The target is an RNA polymerase sigma-70 region 2 domain-containing protein from Actinomycetes, and the binder is a nanobody (VHH).

Target sequence: MRGKDPGRLSARSNPTLKDRPMLMALAFRMVGSTHDAEDVVQETYARWYAMSPSARAGIKSATAWLVRVAGRICLDHLGSARVRREKYTGEWLP

Starting design: QVQLVESGGGLVQAGGSLRLSCAASGRTFRLNAEGWFRQAPGKEREFVAAIKLSDGETYYADSVKGRFTISRDNAKNTVYLQMNSLKPEDTAVYYCAASNAKRLSVSAVSTFAYWGQGTQVTVSS

Predicted structure:
């Protein structure tokens, strides 16, 4: 009968919303471009919300998970770009 | 959320052709890239092909260039992989993938947040 406010509780008890500025700062420091960092953060959250409820429930710290995933996306992006073919592949190779 | 459903896999003789389909549903209007990856037993998932939705630009792994063609039907929210001149080494589970990213590498698995369940392609000699 007395229901909780899922939206408000999710926002307050869901560290993913409050983590966005820190994730953006992390991604920017790693990839050096605001636009690339926005893509990293966007894909990090897309992965979080694409998980099944049961998979999400098994994660002990949402903040730690988000940081780990954003970092991995950054590293993969940098690995592709550091061969310089990825930077020029925006024009001739993926 | 975006849901991806692959179809069109199966058994085919070497030299034959198959067309894979990936139907996308959900919040598809935010997608910026779609692609195909594959995984053979004991190997890591590898890039096959991708298409950028903003301009239709296509990308291929060297191993499939000239034999595979990625295309998209915007009206059906469906991406296709036409596979010609198939070889036994093309045998793998093929995964459709999608991303909201505009600037990340389309050849990196980590760029893609959305994945299908996979469809088996087996090429016999």
């Amino acid at each position: 009968m007395r229901g909780k406010d899922p939206g408000r509780l999710s926002a307050r008890s869901n560290p993913t919303l409050k983590d966005r500025p820190m994730l953006m700062a992390l991604a920017f420091r790693m990839v050096g471009s605001t636009h690339d960092a926005e893509d990293v953060v966007q894909e990090t959250y897309a992965r979080w919300y694409a998980m099944s409820p049961s998979a999400r429930a098994g994660i002990k710290s949402a903040t730690a998970w988000l940081v780990r995933v954003a970092g991995r996306i950054c590293l993969d992006h940098l690995g592709s770009a550091r061969v310089r073919r990825e930077k020029y592949t925006g024009e001739w190779l993926p | 959320q975006v849901q991806l459903v692959e179809s069109g896999g199966g058994l085919v003789q070497a030299g034959g052709s198959l067309r894979l389909s990936c139907a996308a549903s959900g919040r598809t209007f935010r997608l910026n890239a779609e692609g195909w990856f594959r995984q053979a037993p004991g190997k890591e998932r590898e890039f096959v092909a991708a298409i950028k939705l903003s301009d239709g630009e296509t990308y291929y792994a060297d191993s499939v260039k000239g034999r595979f063609t990625i295309s998209r039907d915007n009206a059906k929210n469906t991406v296709y992989l036409q596979m010609n001149s198939l070889k036994p080494e093309d045998t793998a589970v093929y995964y459709c993938a999608a991303s909201n990213a505009k600037r990340l590498s389309v050849s990196a698995v980590s760029t893609f947040a959305y994945w299908g369940q996979g469809t088996q392609v087996t090429v016999s000699s």

Both the structures and the verdicts on binding below were computed by a model that judges predicted interfaces; none was measured. Residues are numbered sequentially along each chain.

Trial 1 combined two substitutions in the binder's CDR3, its longest binding loop: Arg103→Asn and Val106→Ser. The pair ranked worse than the starting design. Arg103 had packed against His35 on a target helix, while its backbone hydrogen-bonded to the target's Asp39; Val106 had no steady contact. With both changes, the model no longer placed the binder with confidence. Asparagine is shorter than arginine and uncharged, which may have cost contact at His35, but the trial could not separate the two changes. The starting design remained the working design.

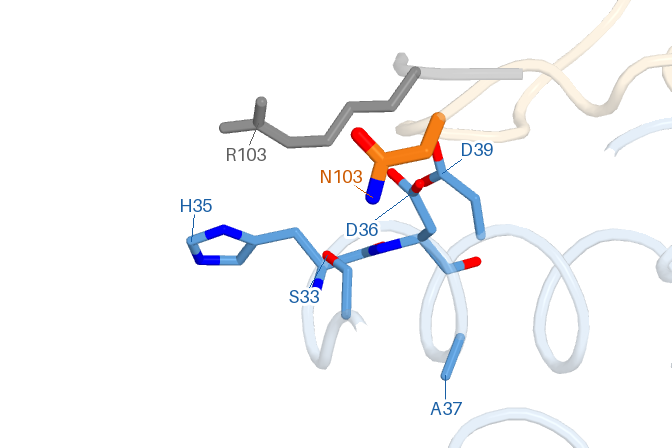
Arg103→Asn laid onto the earlier pose, near target residues His35, Asp36 and Asp39; the old side chain is gray, the new one orange and the target's residues blue. Here and below, any dashes link polar atoms that lie close in one sampled model; the text follows the consensus of the predictions, so the two can differ.

Trial 2 made one CDR3 substitution, Asn100→Leu. It was computed to be favorable. Before and after, the backbone of residue 100 hydrogen-bonded to the target's Gln42 and Glu43, and its side chain packed on Gln42. Asn100's polar side chain had made no hydrogen bond of its own to the target, so leucine probably gave up little there and offered more nonpolar surface. One contact was lost elsewhere, the backbone hydrogen bond from the binder's Ser110 to Arg47. The working design now carried Leu100.

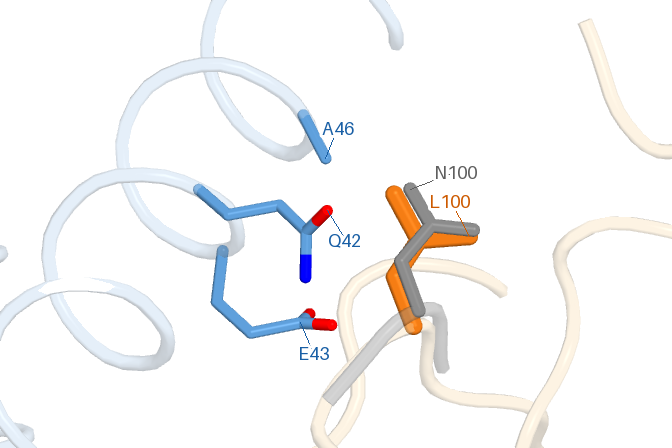
Asn100→Leu beside target residues Gln42, Glu43 and Ala46.

Trial 3 tested Ala113→Lys, near the end of CDR3. The substitution was predicted to be very harmful. Ala113 had packed on the target's Ala46 and Arg47, with its backbone hydrogen-bonded to Glu43. No confident placement survived the change. Lysine is long and positively charged, so crowding and repulsion from Arg47 may have outweighed any attraction to Glu43. The working design kept Ala113.

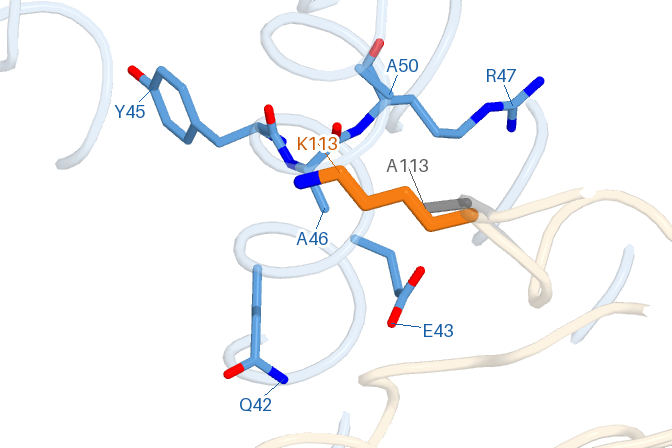
Ala113→Lys laid onto the earlier pose, near target residues Glu43, Ala46 and Arg47.

Trial 4 returned to position 103 with Arg103→Tyr. The modelled interface deteriorated badly. In the working design, Arg103 packed on the target's His35 and Asp36, and its backbone bonded to Asp39. With tyrosine, the predicted arrangement became uncertain, leaving no reliable contacts to compare. The earlier contacts alone do not explain so large a fall. Arg103 stayed.

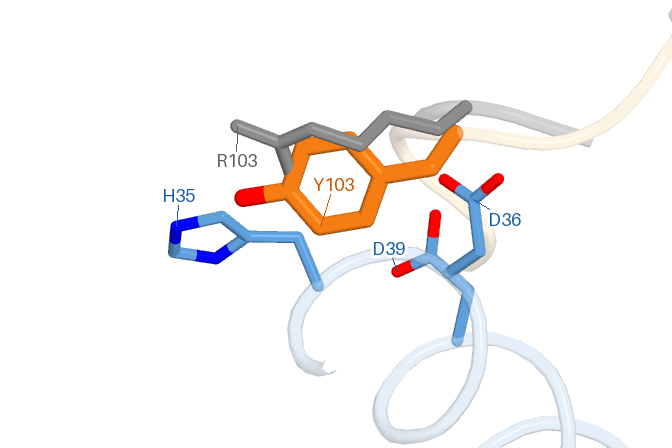
Arg103→Tyr laid onto the earlier pose, near target residues His35, Asp36 and Asp39.

Trial 5 paired Arg103→Tyr with Ser105→Ala, two positions along the same loop. Together they were expected to hurt badly. Besides the contacts of Arg103, the working design had a hydrogen bond from Ser105 to the target's Ser80. Alanine has no hydroxyl and could not keep a side-chain hydrogen bond, but Arg103→Tyr had fared just as poorly alone, so no separate cost can be assigned to Ala105. Again the model had no trustworthy placement, and neither change was kept.

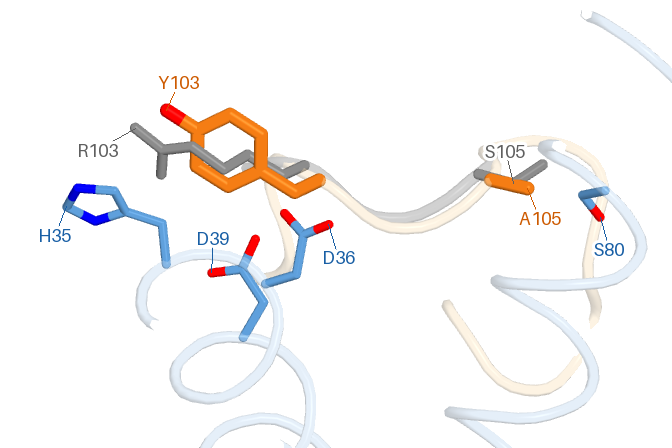
Arg103→Tyr and Ser105→Ala laid onto the earlier pose, near target residues His35, Asp36, Asp39 and Ser80.

Trial 6 changed two neighbors at the end of CDR3, Phe112→Tyr and Ala113→Thr. The pair ranked far better. Phe112 had only grazed the target's Glu43, and Tyr112 did little more, brushing Glu43 and Arg47. Position 113 changed more: the backbone bond from Ala113 to Glu43 gave way to hydrogen bonds from Thr113 to both Glu43 and Arg47, with packing on Glu43, Ala46 and Arg47. Threonine is small and polar, which plausibly suits a place between an acidic and a basic residue.

The binder also shifted. Leu100 now packed on Glu43 and Leu104 on Asp36, and the backbone of Ser105 bonded to His77, while Ala101 lost its packing on Glu43. The gain belongs to the pair, since neither change was tested alone. Tyr112 and Thr113 joined Leu100 in the working design.

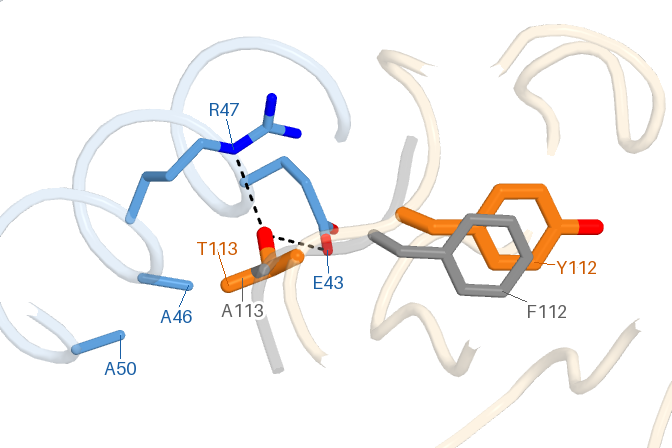
Phe112→Tyr and Ala113→Thr near target residues Glu43, Ala46 and Arg47.

Trial 7 tried Ala101→Thr, also in CDR3. It was computed to be highly unfavorable. Ala101 had packed on the target's Asp39, and its backbone had bonded to Glu43. Threonine left the model without a confident placement. Its bulkier side chain may not fit where alanine sat close to the target. The working design retained Ala101.

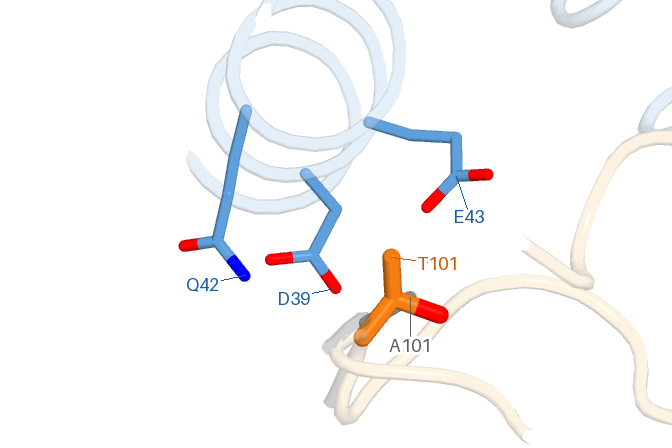
Ala101→Thr near target residues Asp39, Gln42 and Glu43.

Trial 8 repeated the pair Arg103→Tyr and Ser105→Ala, this time on the working design with Leu100, Tyr112 and Thr113. Here the pair was predicted to be harmless, with no real change in rank. Tyr103 packed on the target's His35, Asp36 and Asp39 and kept the backbone bond to Asp39; its broad aromatic ring may have made up for the lost arginine. Ala105 kept its backbone bond to His77 but lost the packing there. Leu104 gained a backbone bond to Asp39, and Leu100 lost its packing on Glu43. The same two changes had failed in the earlier background, so their effect depended on the rest of the loop. Without an improvement, they were not carried forward.

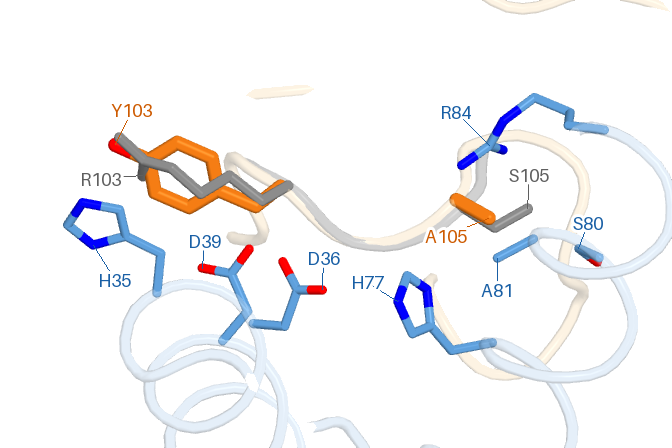
Arg103→Tyr and Ser105→Ala near target residues His35, Asp36, Asp39 and His77.

Trial 9 combined Leu100→Phe with Ser110→Asp. The modelled interface became much worse. Phe100 kept the backbone bonds to the target's Gln42 and Glu43, but its packing moved from Glu43 to Ala46. Asp110 formed salt bridges with Arg47 and Arg72, and its backbone bonded to Arg47 and Asp76; Val109 added another backbone bond to Asp76. Yet Asp110 also placed a negative charge close to the negative Asp76, where Ser110 had made a hydrogen bond. That repulsion may have contributed, although the share due to Phe100 is unknown. Leu100 and Ser110 remained.

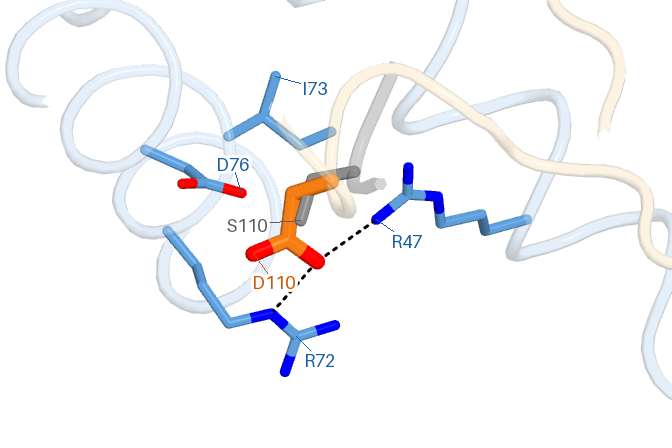
Ser110→Asp near target residues Arg47, Arg72, Ile73 and Asp76.

Trial 10 introduced two alanines, Ser110→Ala and Thr113→Ala. This pair was expected to hurt badly. Ala110 kept its backbone bond to the target's Arg47 and its packing on Ile73 and Asp76, but lost the hydrogen bond to Asp76 and the packing on Arg72. At 113, the hydrogen bonds of threonine to Glu43 and Arg47 were replaced by a single backbone bond to Glu43. Losing two hydroxyls at a polar surface is a likely cost, though the trial does not divide it between them.

The binder shifted as well. Ser105 exchanged its contacts with His77 for a hydrogen bond to Ser80, and Leu104 left Asp36. New contacts from Gln1 to the backbone of Tyr49 and from Tyr114 to Ala46 did not compensate. The working design was unchanged.

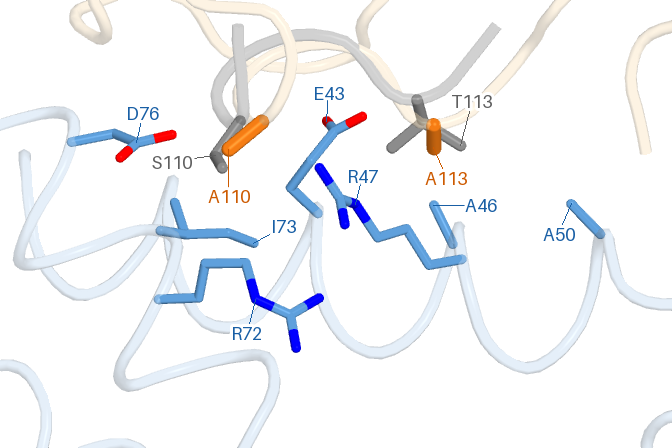
Ser110→Ala and Thr113→Ala near target residues Glu43, Arg47, Arg72 and Asp76.

Trial 11 paired Lys102→Ile with Ser105→Pro. The result ranked worse. Ile102 preserved the backbone bond to the target's Asp39. Pro105 packed on His77 and Ser80 but lost the backbone bond to His77, perhaps because proline's backbone is less able to hydrogen-bond. The binder moved, and packing disappeared between Leu100 and Glu43, Leu104 and Asp36, and Ala108 and Asp76. The two changes cannot be judged separately, and neither was kept.

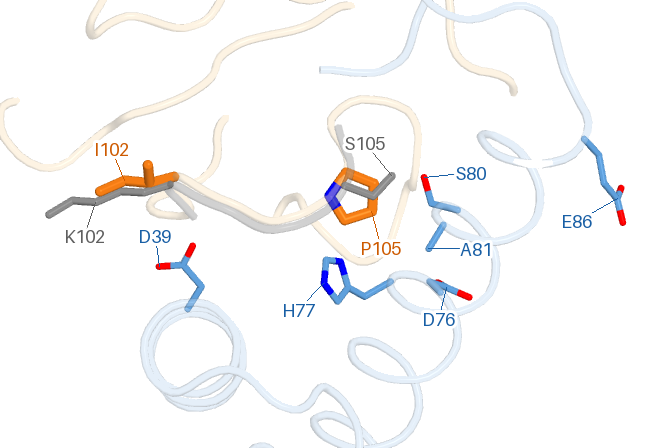
Lys102→Ile and Ser105→Pro near target residues Asp39, His77 and Ser80.

Trial 12 joined Glu57→Gln, in the shorter CDR2 loop, with Thr113→Arg in CDR3. Together they were predicted to be very harmful. Glu57 had made only slight contact with the target's Lys87, whereas Thr113 had hydrogen-bonded to Glu43 and Arg47. No dependable placement remained. A large, positive arginine beside the target's Arg47 is the more likely problem, but the pair was not separated. Both original residues stayed.

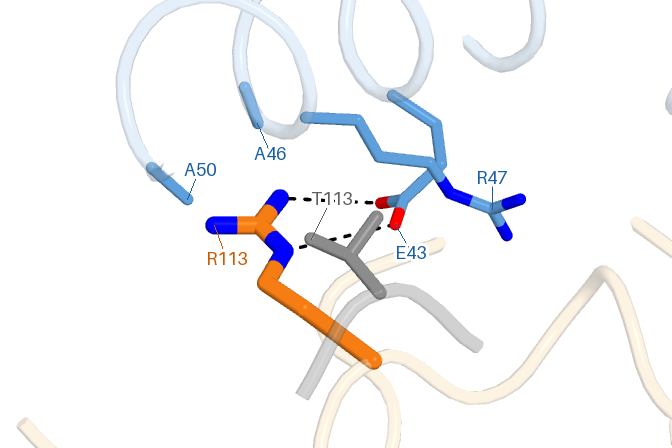
Thr113→Arg near target residues Glu43, Ala46 and Arg47.

Trial 13 made the single substitution Lys102→Arg. It was computed to be neutral. The backbone bond from residue 102 to the target's Asp39 persisted, although the binder shifted somewhat. Arginine keeps lysine's positive charge, and the one listed contact came from the backbone, which may be why so little changed. The working design kept Lys102.

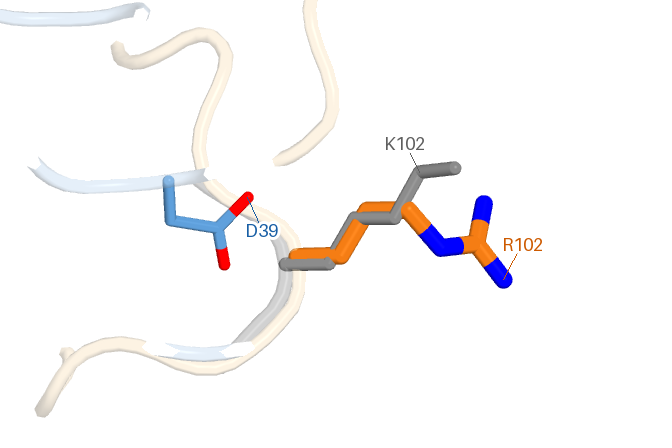
Lys102→Arg near target residue Asp39.

Trial 14 tested Ser105→Ala by itself. It ranked about level with the working design. Ala105 kept its backbone bond to the target's His77 but lost the packing on it; the binder shifted, and Leu104 no longer packed on Asp36. The serine hydroxyl had made no listed hydrogen bond in this design, so its loss was probably cheap. Ser105 was retained.

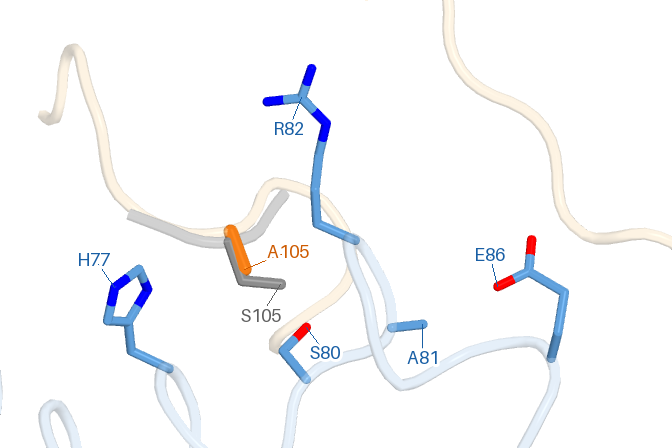
Ser105→Ala near target residues His77, Ser80 and Ala81.

Trial 15 placed glycine at two CDR3 positions, Ser99→Gly and Ala108→Gly. The modelled interface deteriorated sharply. Ser99 had hydrogen-bonded to the target's Glu43, and Ala108 had packed on Asp76. Glycine has no side chain to supply either contact, and it may also have loosened the loop. The model lost confidence in the placement, and the damage cannot be assigned to one position. Neither glycine was adopted.

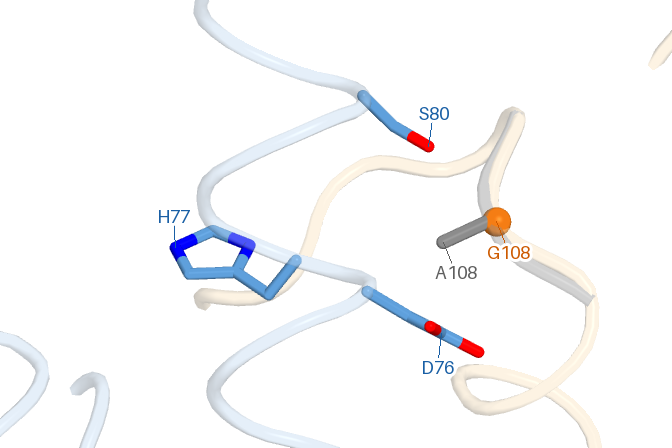
Ala108→Gly laid onto the earlier pose, near target residues Asp76, His77 and Ser80.

Trial 16 combined Arg103→Lys with Ala108→Gly. The pair was computed to be highly unfavorable. Lys103 still packed on the target's His35, now also on Asp36, and kept its backbone bond to Asp39. Gly108 only skimmed Asp76 and Ser80. Leu104 and Val109 gained backbone bonds to Asp39 and Asp76, while Leu100 lost packing on Glu43 and Ser105 on His77. The weaker packing at 108 may have mattered, but the contacts do not account for the full drop. The working design stood.

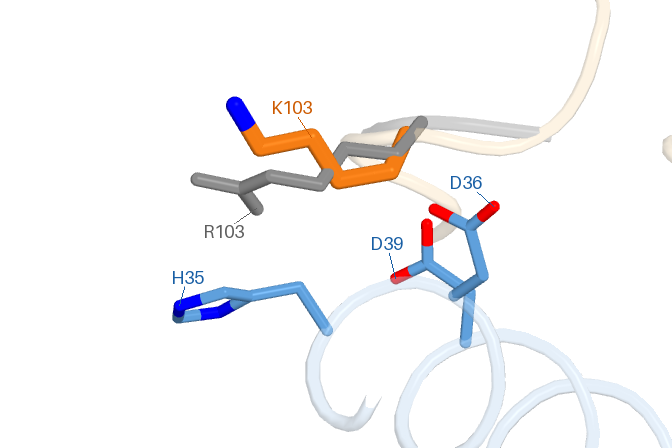
Arg103→Lys near target residues His35, Asp36 and Asp39.

Trial 17 paired Ser105→Thr with Tyr114→Asp. It ranked far worse. Ser105 had packed on the target's His77 and bonded to it through its backbone; Tyr114 had lightly touched Ala46 and Ala50. With both changes, no confident placement was found. Replacing an aromatic ring with a charged side chain beside two alanines is a plausible cost, but Thr105 may have contributed too. Both substitutions were set aside.

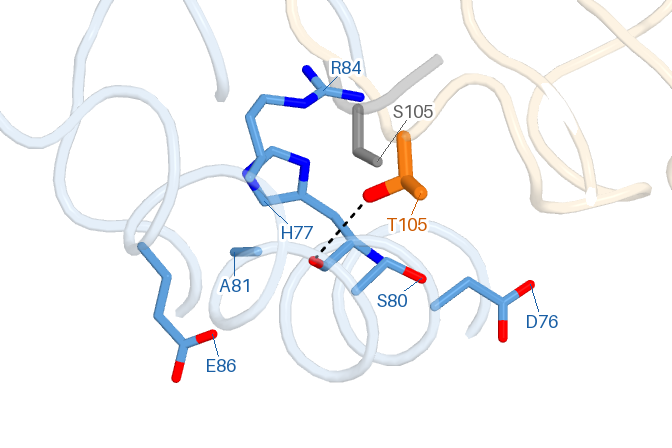
Ser105→Thr near target residues Asp76, His77 and Ser80.

The best design overall was therefore the one formed in trial 6, with Leu100, Tyr112 and Thr113. It was predicted to bind far better than the starting design, and its modelled interface was confident.

Final design: QVQLVESGGGLVQAGGSLRLSCAASGRTFRLNAEGWFRQAPGKEREFVAAIKLSDGETYYADSVKGRFTISRDNAKNTVYLQMNSLKPEDTAVYYCAASLAKRLSVSAVSTYTYWGQGTQVTVSS

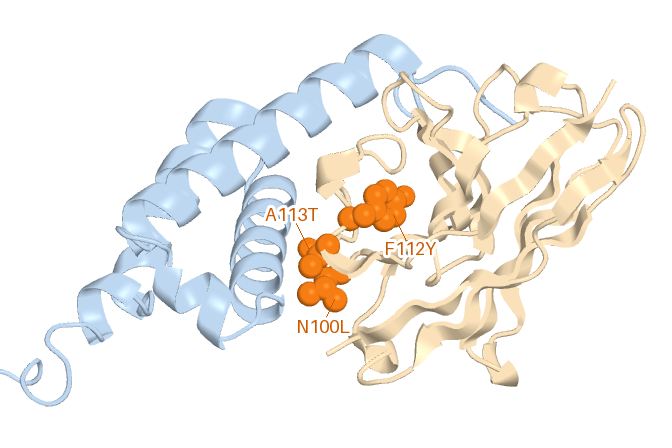
The whole final complex, with the target pale blue, the binder pale orange and the side chains that differ from the start shown as orange spheres.

The predictions favor a binder that lays CDR3 across the target's helices, with a small added contact from Tyr59 in CDR2 to Lys87. At position 100, leucine was favored over asparagine, packing on Gln42 and Glu43 while the backbone bonds to both. Position 101 calls for something small: alanine was kept, and threonine was predicted to be very harmful. At 113, threonine looks best, reaching both Glu43 and Arg47, though its gain came together with Tyr112. Long, positive side chains there fared badly, lysine alone and arginine in a pair.

Serine at 110 can hydrogen-bond to Asp76; alanine and aspartate both appeared in poor pairs, so the case for serine is suggestive. The same holds for Ser99, which reaches Glu43, and Ala108, which packs on Asp76: glycine at these sites appeared only in failed pairs. Leu104, never varied, packs on Asp36, Asp39, Val40 and His77 and is a sensible residue to keep.

Some positions are more tolerant. Lysine and arginine ranked alike at 102, where the backbone bonds to Asp39. At 105, alanine matched serine, while proline and threonine appeared only in losing pairs. Position 103 depends on its surroundings: tyrosine failed in the earlier design but was tolerated, alongside Ala105, in the later one, so arginine is the safer choice. Above all, the predictions favor small polar groups near the target's paired charges, modest nonpolar side chains where the loop lies close, and no bulk, like charge or glycine added there without a test of each change alone.